Side-chain replacements in a minibinder against an N-acetyltransferase from Zooshikella ganghwensis

The surface covered by the binder consists mainly of two strands near the C-terminus of the target, an N-acetyltransferase from Zooshikella ganghwensis, together with neighbouring loops and parts of nearby helices. All structures and binding effects described here are computed predictions, not experimental findings.

Target sequence: MEILVGKRSHVEAITEIFNHYILTSNARFEEEIFTYENRLEWFLQFNPDTRHQIYVAQTHNEVLGFACSQPYRPSMAFSETVEVTIYLRENAKGAGIGTALYTSLFSALSTQRVHRALCGIALPNDASVNFHKRFGFSEVGVFNEYVRAC

Starting binder, 92 residues: GLILVLLEVDIAPDEEDPEAVKAEVREAIREVRAMGGNVSPPLGVILAMDLDDDHPFLVFEFRISEAQRAELERRLRAILPGGNSFEITRLN

In silico complex, binder last:
């Protein structure tokens, strides 16, 4: 298993992982699955020389998951705040892959101007909440209505 | 109508009882939202890491009216004297 900076060749698998999440979770945030073209355009925002980066975990040409940092909000007040997202395939959960993805992402972010990383987690999801806390996140609030831009 | 807001609260590093301040902020949000009849539980949690500084803070996202926003600001100014601060940002 290896962690790589995401490449265009990973976008098809990234799209599949997004769409699995959309189809198997509460669809209030996304009502339709993504096309490849939609996620390819979305992928163009990432650049390893910026605070907006994407890392992929793979083994033997199979993408197991990804983690990324995106703009939190479009205003200059949030220019040093990132929203982080991590998705794993079902068969990749519980094997330390999430820790490896975030370790690479946050190591890369440490060389950028990033003040704060945020992640919103819809409840119930004890596994994700506990994973983030173990990685070093703290609970800082709640949302009662939320729209994620993915 | 209703607006979607982001509330950020920064707790001063020298605050003697940060947990009491956090509890008062949460109570103010609950009470102001109840004025509009909304008593539903939250949909999720917001988790965060500060990468350049480690100080207590809170982040909330919710929908309120303009009148509720004004009342929330009034209450938060009373709760957060001294070095504590807050900002309410409209997201839509």
């Amino acid at each position: 298993m290896e962690i790589l900076v995401g490449k265009r060749s990973h976008v098809e698998a990234i799209t599949e992982i997004f769409n699995h999440y959309i189809l198997t979770s509460n669809a209030r945030f996304e009502e339709e699955i993504f096309t490849y073209e939609n996620r390819l355009e979305w992928f163009l925002q990432f650049n390893p020389d910026t605070r907006h980066q994407i890392y992929v975990a793979q083994t033997h040409n199979e993408v197991l998951g990804f983690a990324c940092s995106q703009p939190y909000r479009p205003s200059m007040a949030f220019s040093e705040t990132v929203e982080v997202t991590i998705y794993l395939r079902e068969n990749a959960k519980g094997a330390g892959i999430g820790t490896a993805l975030y370790t690479s992402l946050f190591s890369a972010l440490s060389t950028q101007r990033v003040h704060r990383a945020l992640c919103g987690i819809a409840l119930p999801n004890d596994a994700s909440v506990n994973f983030h806390k173990r990685f070093g996140f703290s609970e800082v609030g709640v949302f009662n209505e939320y729209v994620r831009a993915c | 109508g209703l607006i979607l807001v982001l509330l950020e609260v920064d707790i001063a590093p020298d605050e003697e009882d940060p947990e009491a301040v956090k509890a008062e902020v949460r109570e103010a949000i609950r009470e102001v939202r109840a004025m509009g009849g909304n008593v539903s539980p939250p949909l999720g949690v917001i988790l965060a890491m500060d990468l350049d500084d480690d100080h207590p803070f809170l982040v909330f996202e919710f929908r309120i009216s303009e009148a509720q926003r004004a009342e929330l600001e009034r209450r938060l100014r009373a709760i957060l004297p001294g070095g504590n601060s807050f900002e309410i940002t409209r997201l839509n």

The binder's second strand, residues 43 to 50, forms backbone hydrogen bonds with both target strands, around Ala117 to Ile121 and Ser138 to Phe143. Its third strand pairs with the target between Val140 and Asn144, and several of its acidic side chains meet the target's Arg116. Each candidate is made from, and compared with, the current lead, which is initially this design. Replacements always refer to the binder.

The first candidate, p.Ala48Thr, leaves predicted binding essentially unchanged. Ala48, in the second strand, touches the target's Val140 and shares a backbone hydrogen bond with Ser138. Threonine keeps both and also reaches the target's Arg116 and Leu118. A small branched side chain evidently fits, but the added contact brings no clear benefit, and alanine stays.

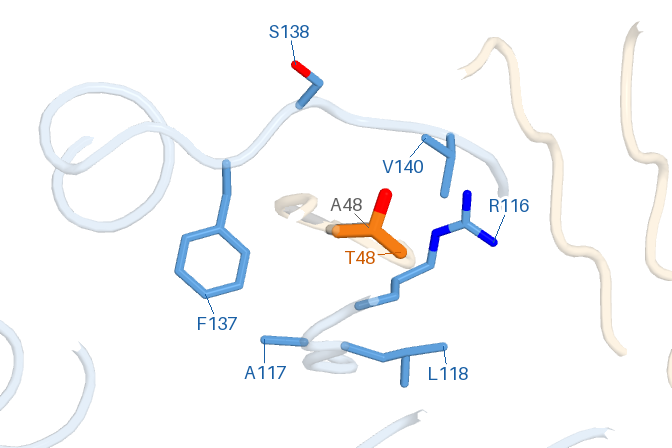
The p.Ala48Thr site with target Arg116, Leu118, Ser138 and Val140, showing the old side chain in gray, the new in orange and target residues in blue. Throughout, dashed lines are the polar contacts of just the one model drawn; the text follows the consensus of the predictions, so the two can differ.

Together, p.Leu43Arg and p.Met49Phe are predicted to improve binding. At the start of the second strand, Arg43 keeps leucine's contacts with the target's Leu123, Phe143 and Asn144, while reaching Phe29 and hydrogen bonding to the backbone of Ala27. Near the other end, Phe49 lies against the same target residues as methionine: Phe106, Phe135, Gly136 and Phe137. Either arginine's reach or the fit of a ring among rings could be responsible, and this candidate cannot separate them. It becomes the current lead.

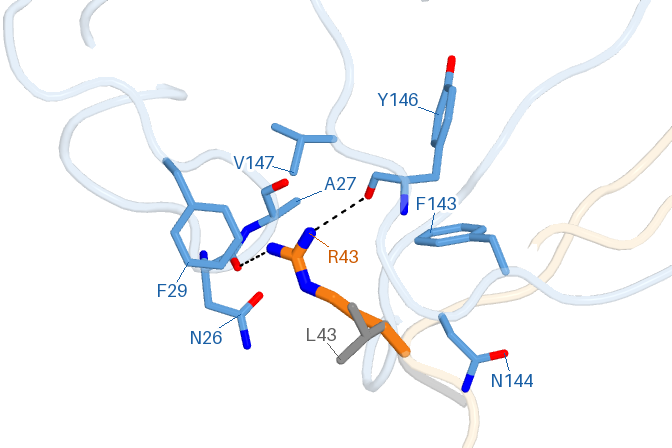
The p.Leu43Arg site with target Ala27, Phe29, Phe143 and Asn144.

With p.Asn84Asp, predicted binding stays about the same. Neither asparagine nor aspartate makes a steady contact with the target from this binder loop, so the new charge probably has little to act on. The replacement is not kept.

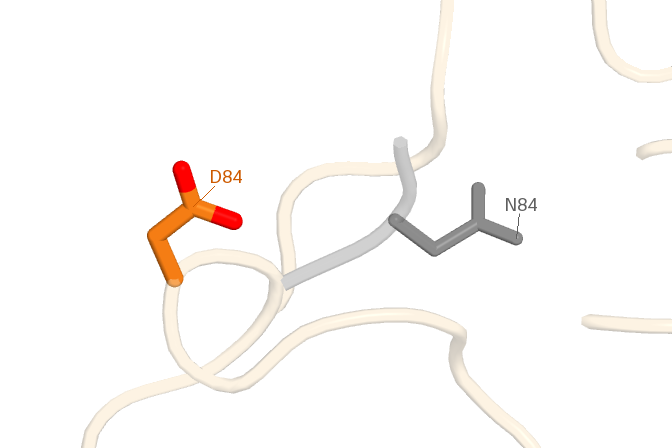
The p.Asn84Asp site, with the old binder overlaid on the new pose and no target residue near enough to draw.

The replacement p.Phe57Tyr also has no clear effect on predicted binding. In the third strand, Phe57 rests against the target's Arg116, Leu118 and Val140. Tyrosine adds a hydrogen bond to Arg116 but gives up Leu118, plausibly an even trade of nonpolar for polar contact. Phenylalanine remains.

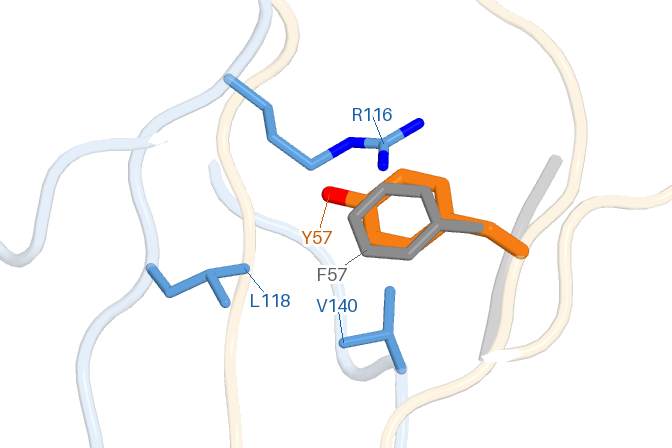
The p.Phe57Tyr site with target Arg116, Leu118 and Val140.

Predicted binding holds level with p.Leu51Met, in the loop after the second strand. Both side chains touch the target's Phe106, Leu109, Val114 and His115, with methionine exchanging Arg116 for Ser110. This largely hydrophobic patch seems to accept either, and the current lead keeps leucine.

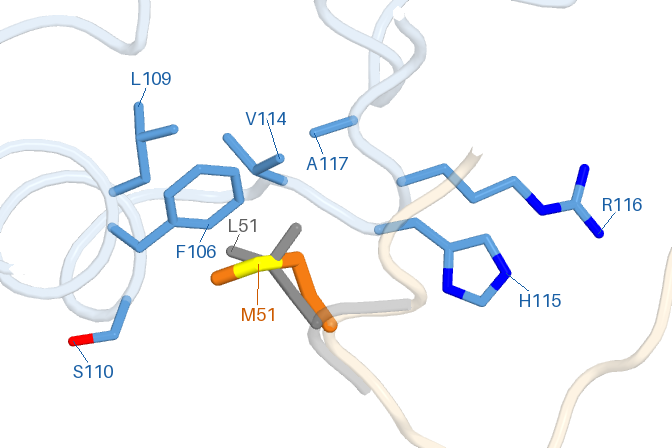
The p.Leu51Met site with target Phe106, Leu109, Ser110, Val114, His115 and Arg116.

The candidate carrying p.Ala48Arg is predicted to impair binding severely. The backbone bond to the target's Ser138 survives, and arginine touches Leu118 as well as Val140, but its positive charge sits close to the target's Arg116. The binder's Phe57 also loses contact with Val140. Repulsion and crowding are both likely contributors, and the candidate is discarded.

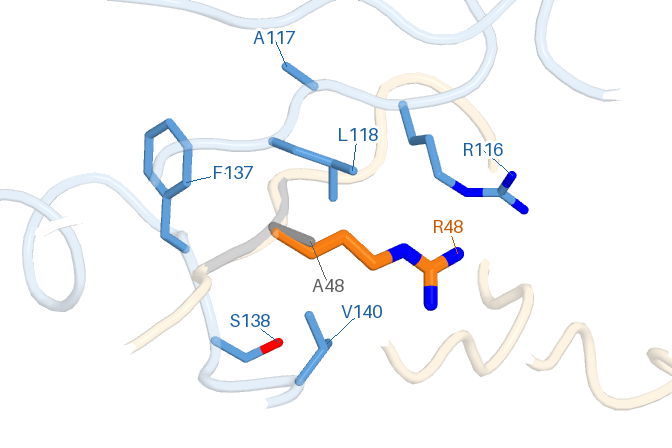
The p.Ala48Arg site with target Arg116, Leu118, Ser138 and Val140.

Restoring the original residue through p.Phe49Met is predicted to impair binding. Methionine touches the same target residues as phenylalanine, so the identity of the neighbours does not explain the loss; a flat, rigid ring may simply fit better among Phe106, Phe135 and Phe137. Because Arg43 is still present, this comparison shows that Phe49 contributes in its own right, and it is retained.

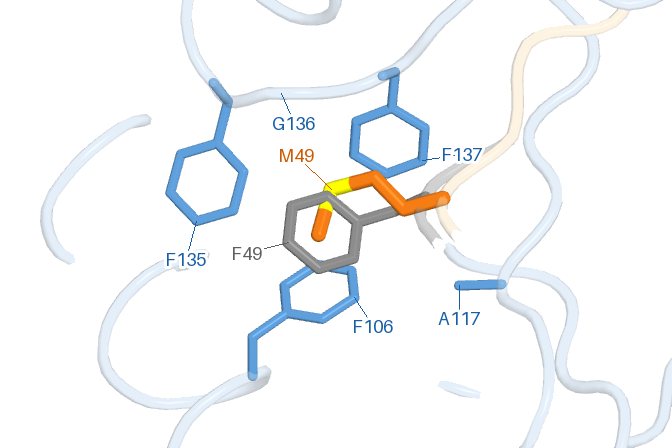
The p.Phe49Met site with target Phe106, Phe135, Gly136 and Phe137.

In the middle of the second strand, p.Ile46Tyr is predicted to improve binding. Isoleucine lies against the target from Val140 to Phe143. Tyrosine gives up side-chain contact with Val140 but extends to Leu118 and Gly120, keeping the backbone bonds to Val140 and Gly141. The target's two glycines probably leave room for a broad ring that touches both strands. Tyr46 joins Arg43 and Phe49 in the current lead.

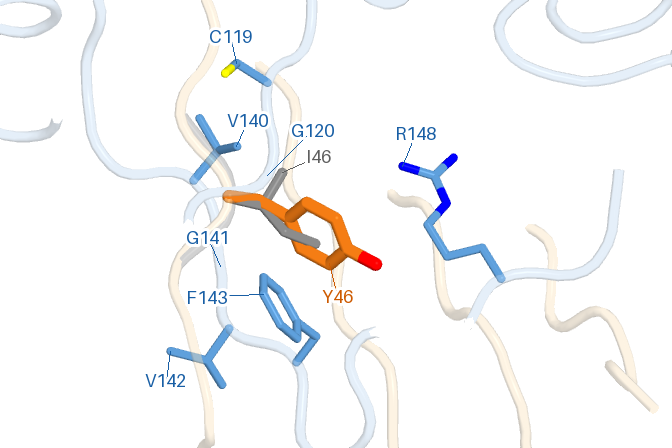
The p.Ile46Tyr site with target Gly120, Val140, Gly141, Val142 and Phe143.

For p.Val59Trp, the prediction is strongly impaired binding. Val59, in the third strand, touches the target's Leu118 and makes backbone bonds with Val140 and Val142. Tryptophan also reaches Tyr72, Phe78, Thr81 and Arg116, hydrogen bonding to Tyr72. However, the backbone bond to Val142 disappears, as does the bond from the binder's Glu8 to Tyr72. The large ring may gain its contacts by displacing its surroundings. Valine stays.

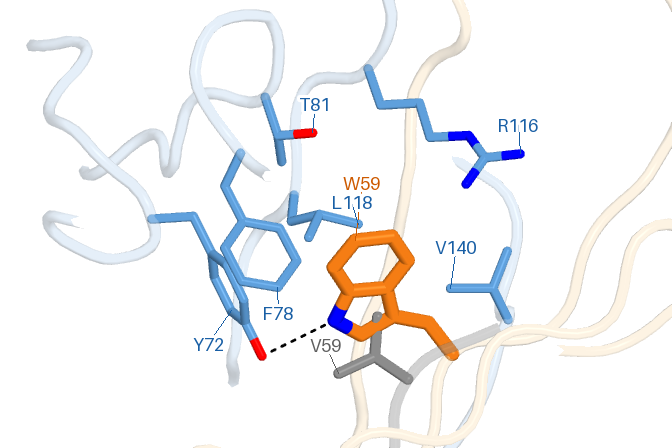
The p.Val59Trp site with target Tyr72, Phe78, Thr81, Arg116, Leu118 and Val140.

Combining p.Ala48Ser with p.Phe57Lys is predicted to impair binding greatly. Serine reproduces alanine's contacts. Lysine, like phenylalanine, lies against the target's Phe78 and Arg116, but it brings a like charge close to that arginine, whose salt bridge with the binder's Asp10 is lost. Repulsion is a reasonable suspicion, although neither replacement is tested alone. Neither is carried forward.

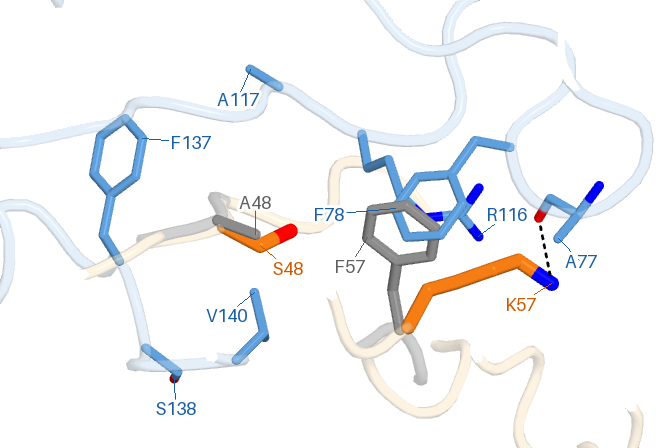
The p.Ala48Ser and p.Phe57Lys sites with target Phe78, Arg116, Ser138 and Val140.

In the first strand, p.Leu6Phe makes little difference to predicted binding. Leucine touches the target's Arg73, and phenylalanine adds Tyr72. This target loop appears to accommodate the ring without rewarding it, so leucine is kept.

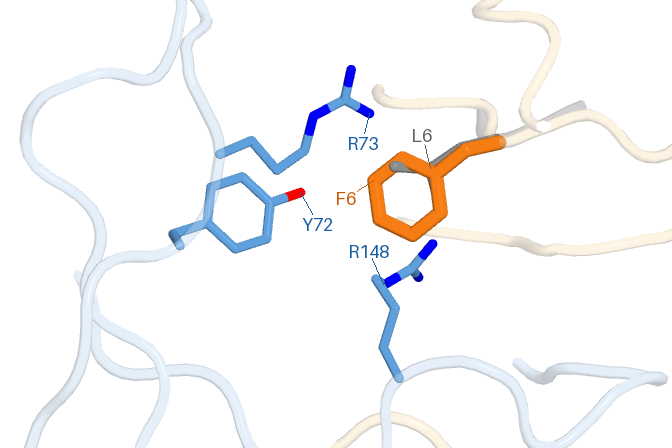
The p.Leu6Phe site with target Tyr72 and Arg73.

The pair p.Glu8Lys and p.Gly44Glu is predicted to impair binding by a wide margin. In the first strand, Lys8 trades glutamate's hydrogen bond to the target's Tyr72 for one to the backbone of Ala77. In the second, Glu44 meets the target's Gly120 and Ile121 and loses glycine's backbone bond with Phe143; the binder's nearby Pro41 also lets go of Asn144. A side chain at position 44 may disrupt strand pairing, but the charge reversal at position 8 could equally matter. Both are dropped.

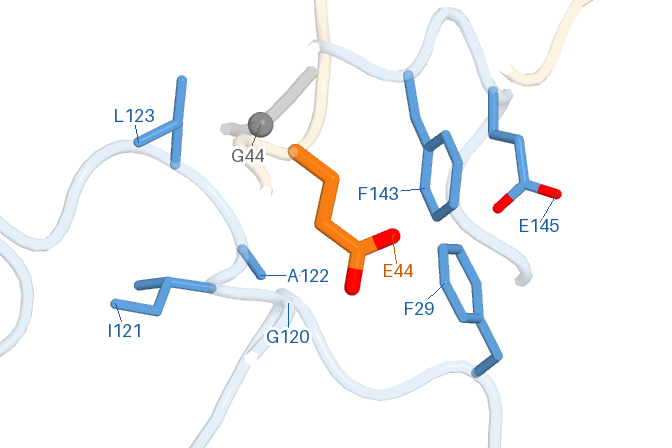
The p.Gly44Glu site with target Gly120, Ile121 and Phe143.

Binding is predicted to be impaired by p.Ala48Phe. The ring keeps alanine's contacts and adds the target's Arg116, while the binder's Leu47 and Leu51 lose touch with Ser138 and Leu109, respectively. Since phenylalanine is uncharged, bulk alone seems costly here, even though the smaller threonine is tolerated. The current lead is unchanged.

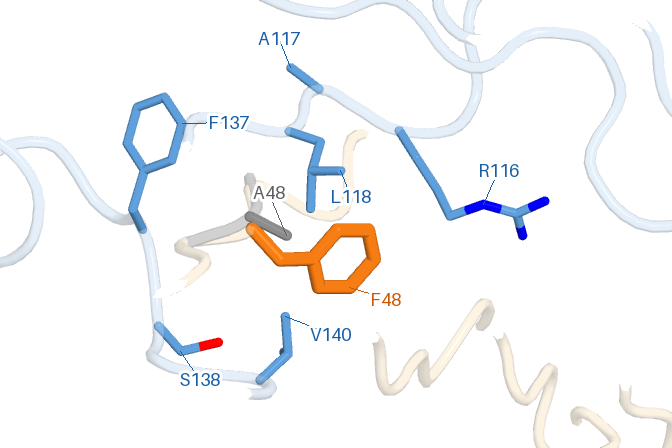
The p.Ala48Phe site with target Arg116, Ser138 and Val140.

The replacement p.Ala48Gly is predicted to improve binding. Glycine keeps the backbone bond to the target's Ser138 but loses alanine's contact with Val140, which the binder's Phe57 now touches. The binder's Leu51 also gains contact with Ala117. Removing the methyl group may let neighbouring residues settle closer, in keeping with the cost of large side chains here, though threonine's neutrality shows that the size trend is not smooth. Gly48 enters the current lead.

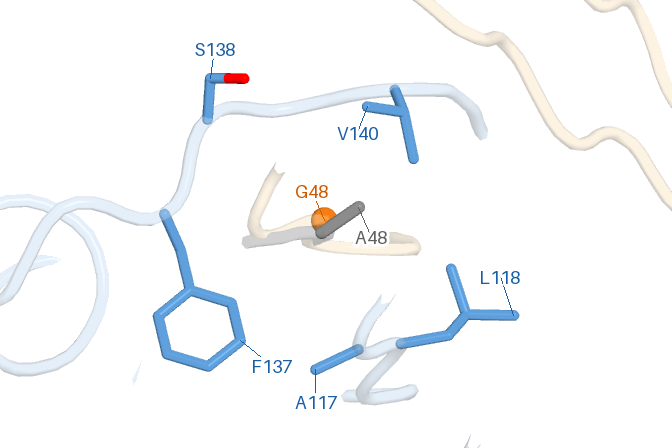
The p.Ala48Gly site with target Ser138 and Val140.

With p.Arg43Gln, predicted binding is effectively unaltered. Glutamine keeps the backbone bonds to the target's Leu123 and Phe143 and still lies against Phe143 and Asn144. It loses Phe29 but hydrogen bonds to the backbone of Asn144. A positive charge therefore seems unnecessary at this position, although arginine remains in place.

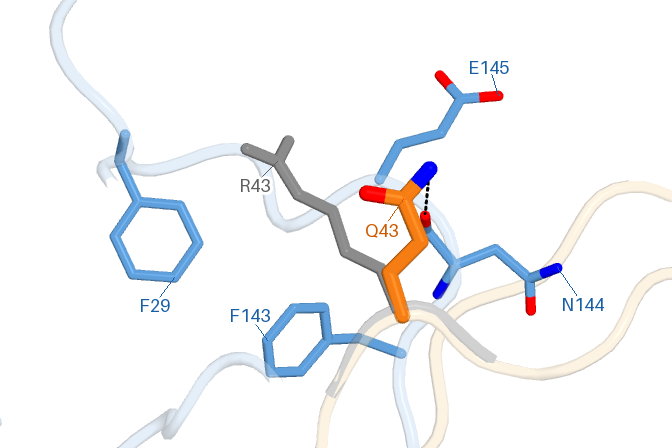
The p.Arg43Gln site with target Phe29, Phe143 and Asn144.

The best design overall carries p.Leu43Arg, p.Ile46Tyr, p.Ala48Gly and p.Met49Phe, all in the second strand. Its predicted binding is far better than that of the starting design, and its interface is modelled with confidence.

Final binder: GLILVLLEVDIAPDEEDPEAVKAEVREAIREVRAMGGNVSPPRGVYLGFDLDDDHPFLVFEFRISEAQRAELERRLRAILPGGNSFEITRLN

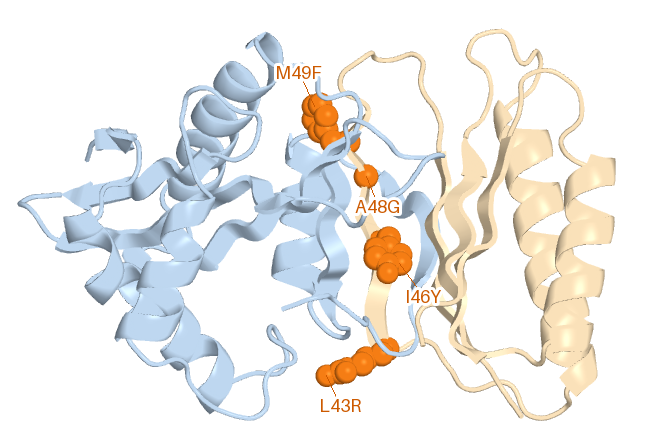
The whole final complex, with the target in pale blue, the binder in pale orange and the side chains that differ from the start as orange spheres.

For this target, the predictions favor an interface carried by backbone pairing along binder positions 43 to 49, supported by positions 59 and 61 in the third strand. They favor tyrosine at 46, over the target's Gly120 and Gly141; glycine at 48, beside Ser138 and Val140; and phenylalanine at 49, among Phe106, Phe135 and Phe137. Other positions allow some choice: arginine or glutamine at 43, leucine or methionine at 51, phenylalanine or tyrosine at 57, and leucine or phenylalanine at 6.

The predictions disfavor large side chains at 48 and tryptophan in place of valine at 59, even though these touch more of the target. Positive charge near the target's Arg116 is best avoided, with arginine at 48 the clearest case and lysine at 57 a less certain one. Keeping Gly44 and Glu8 is also prudent, although their replacements are assessed only together.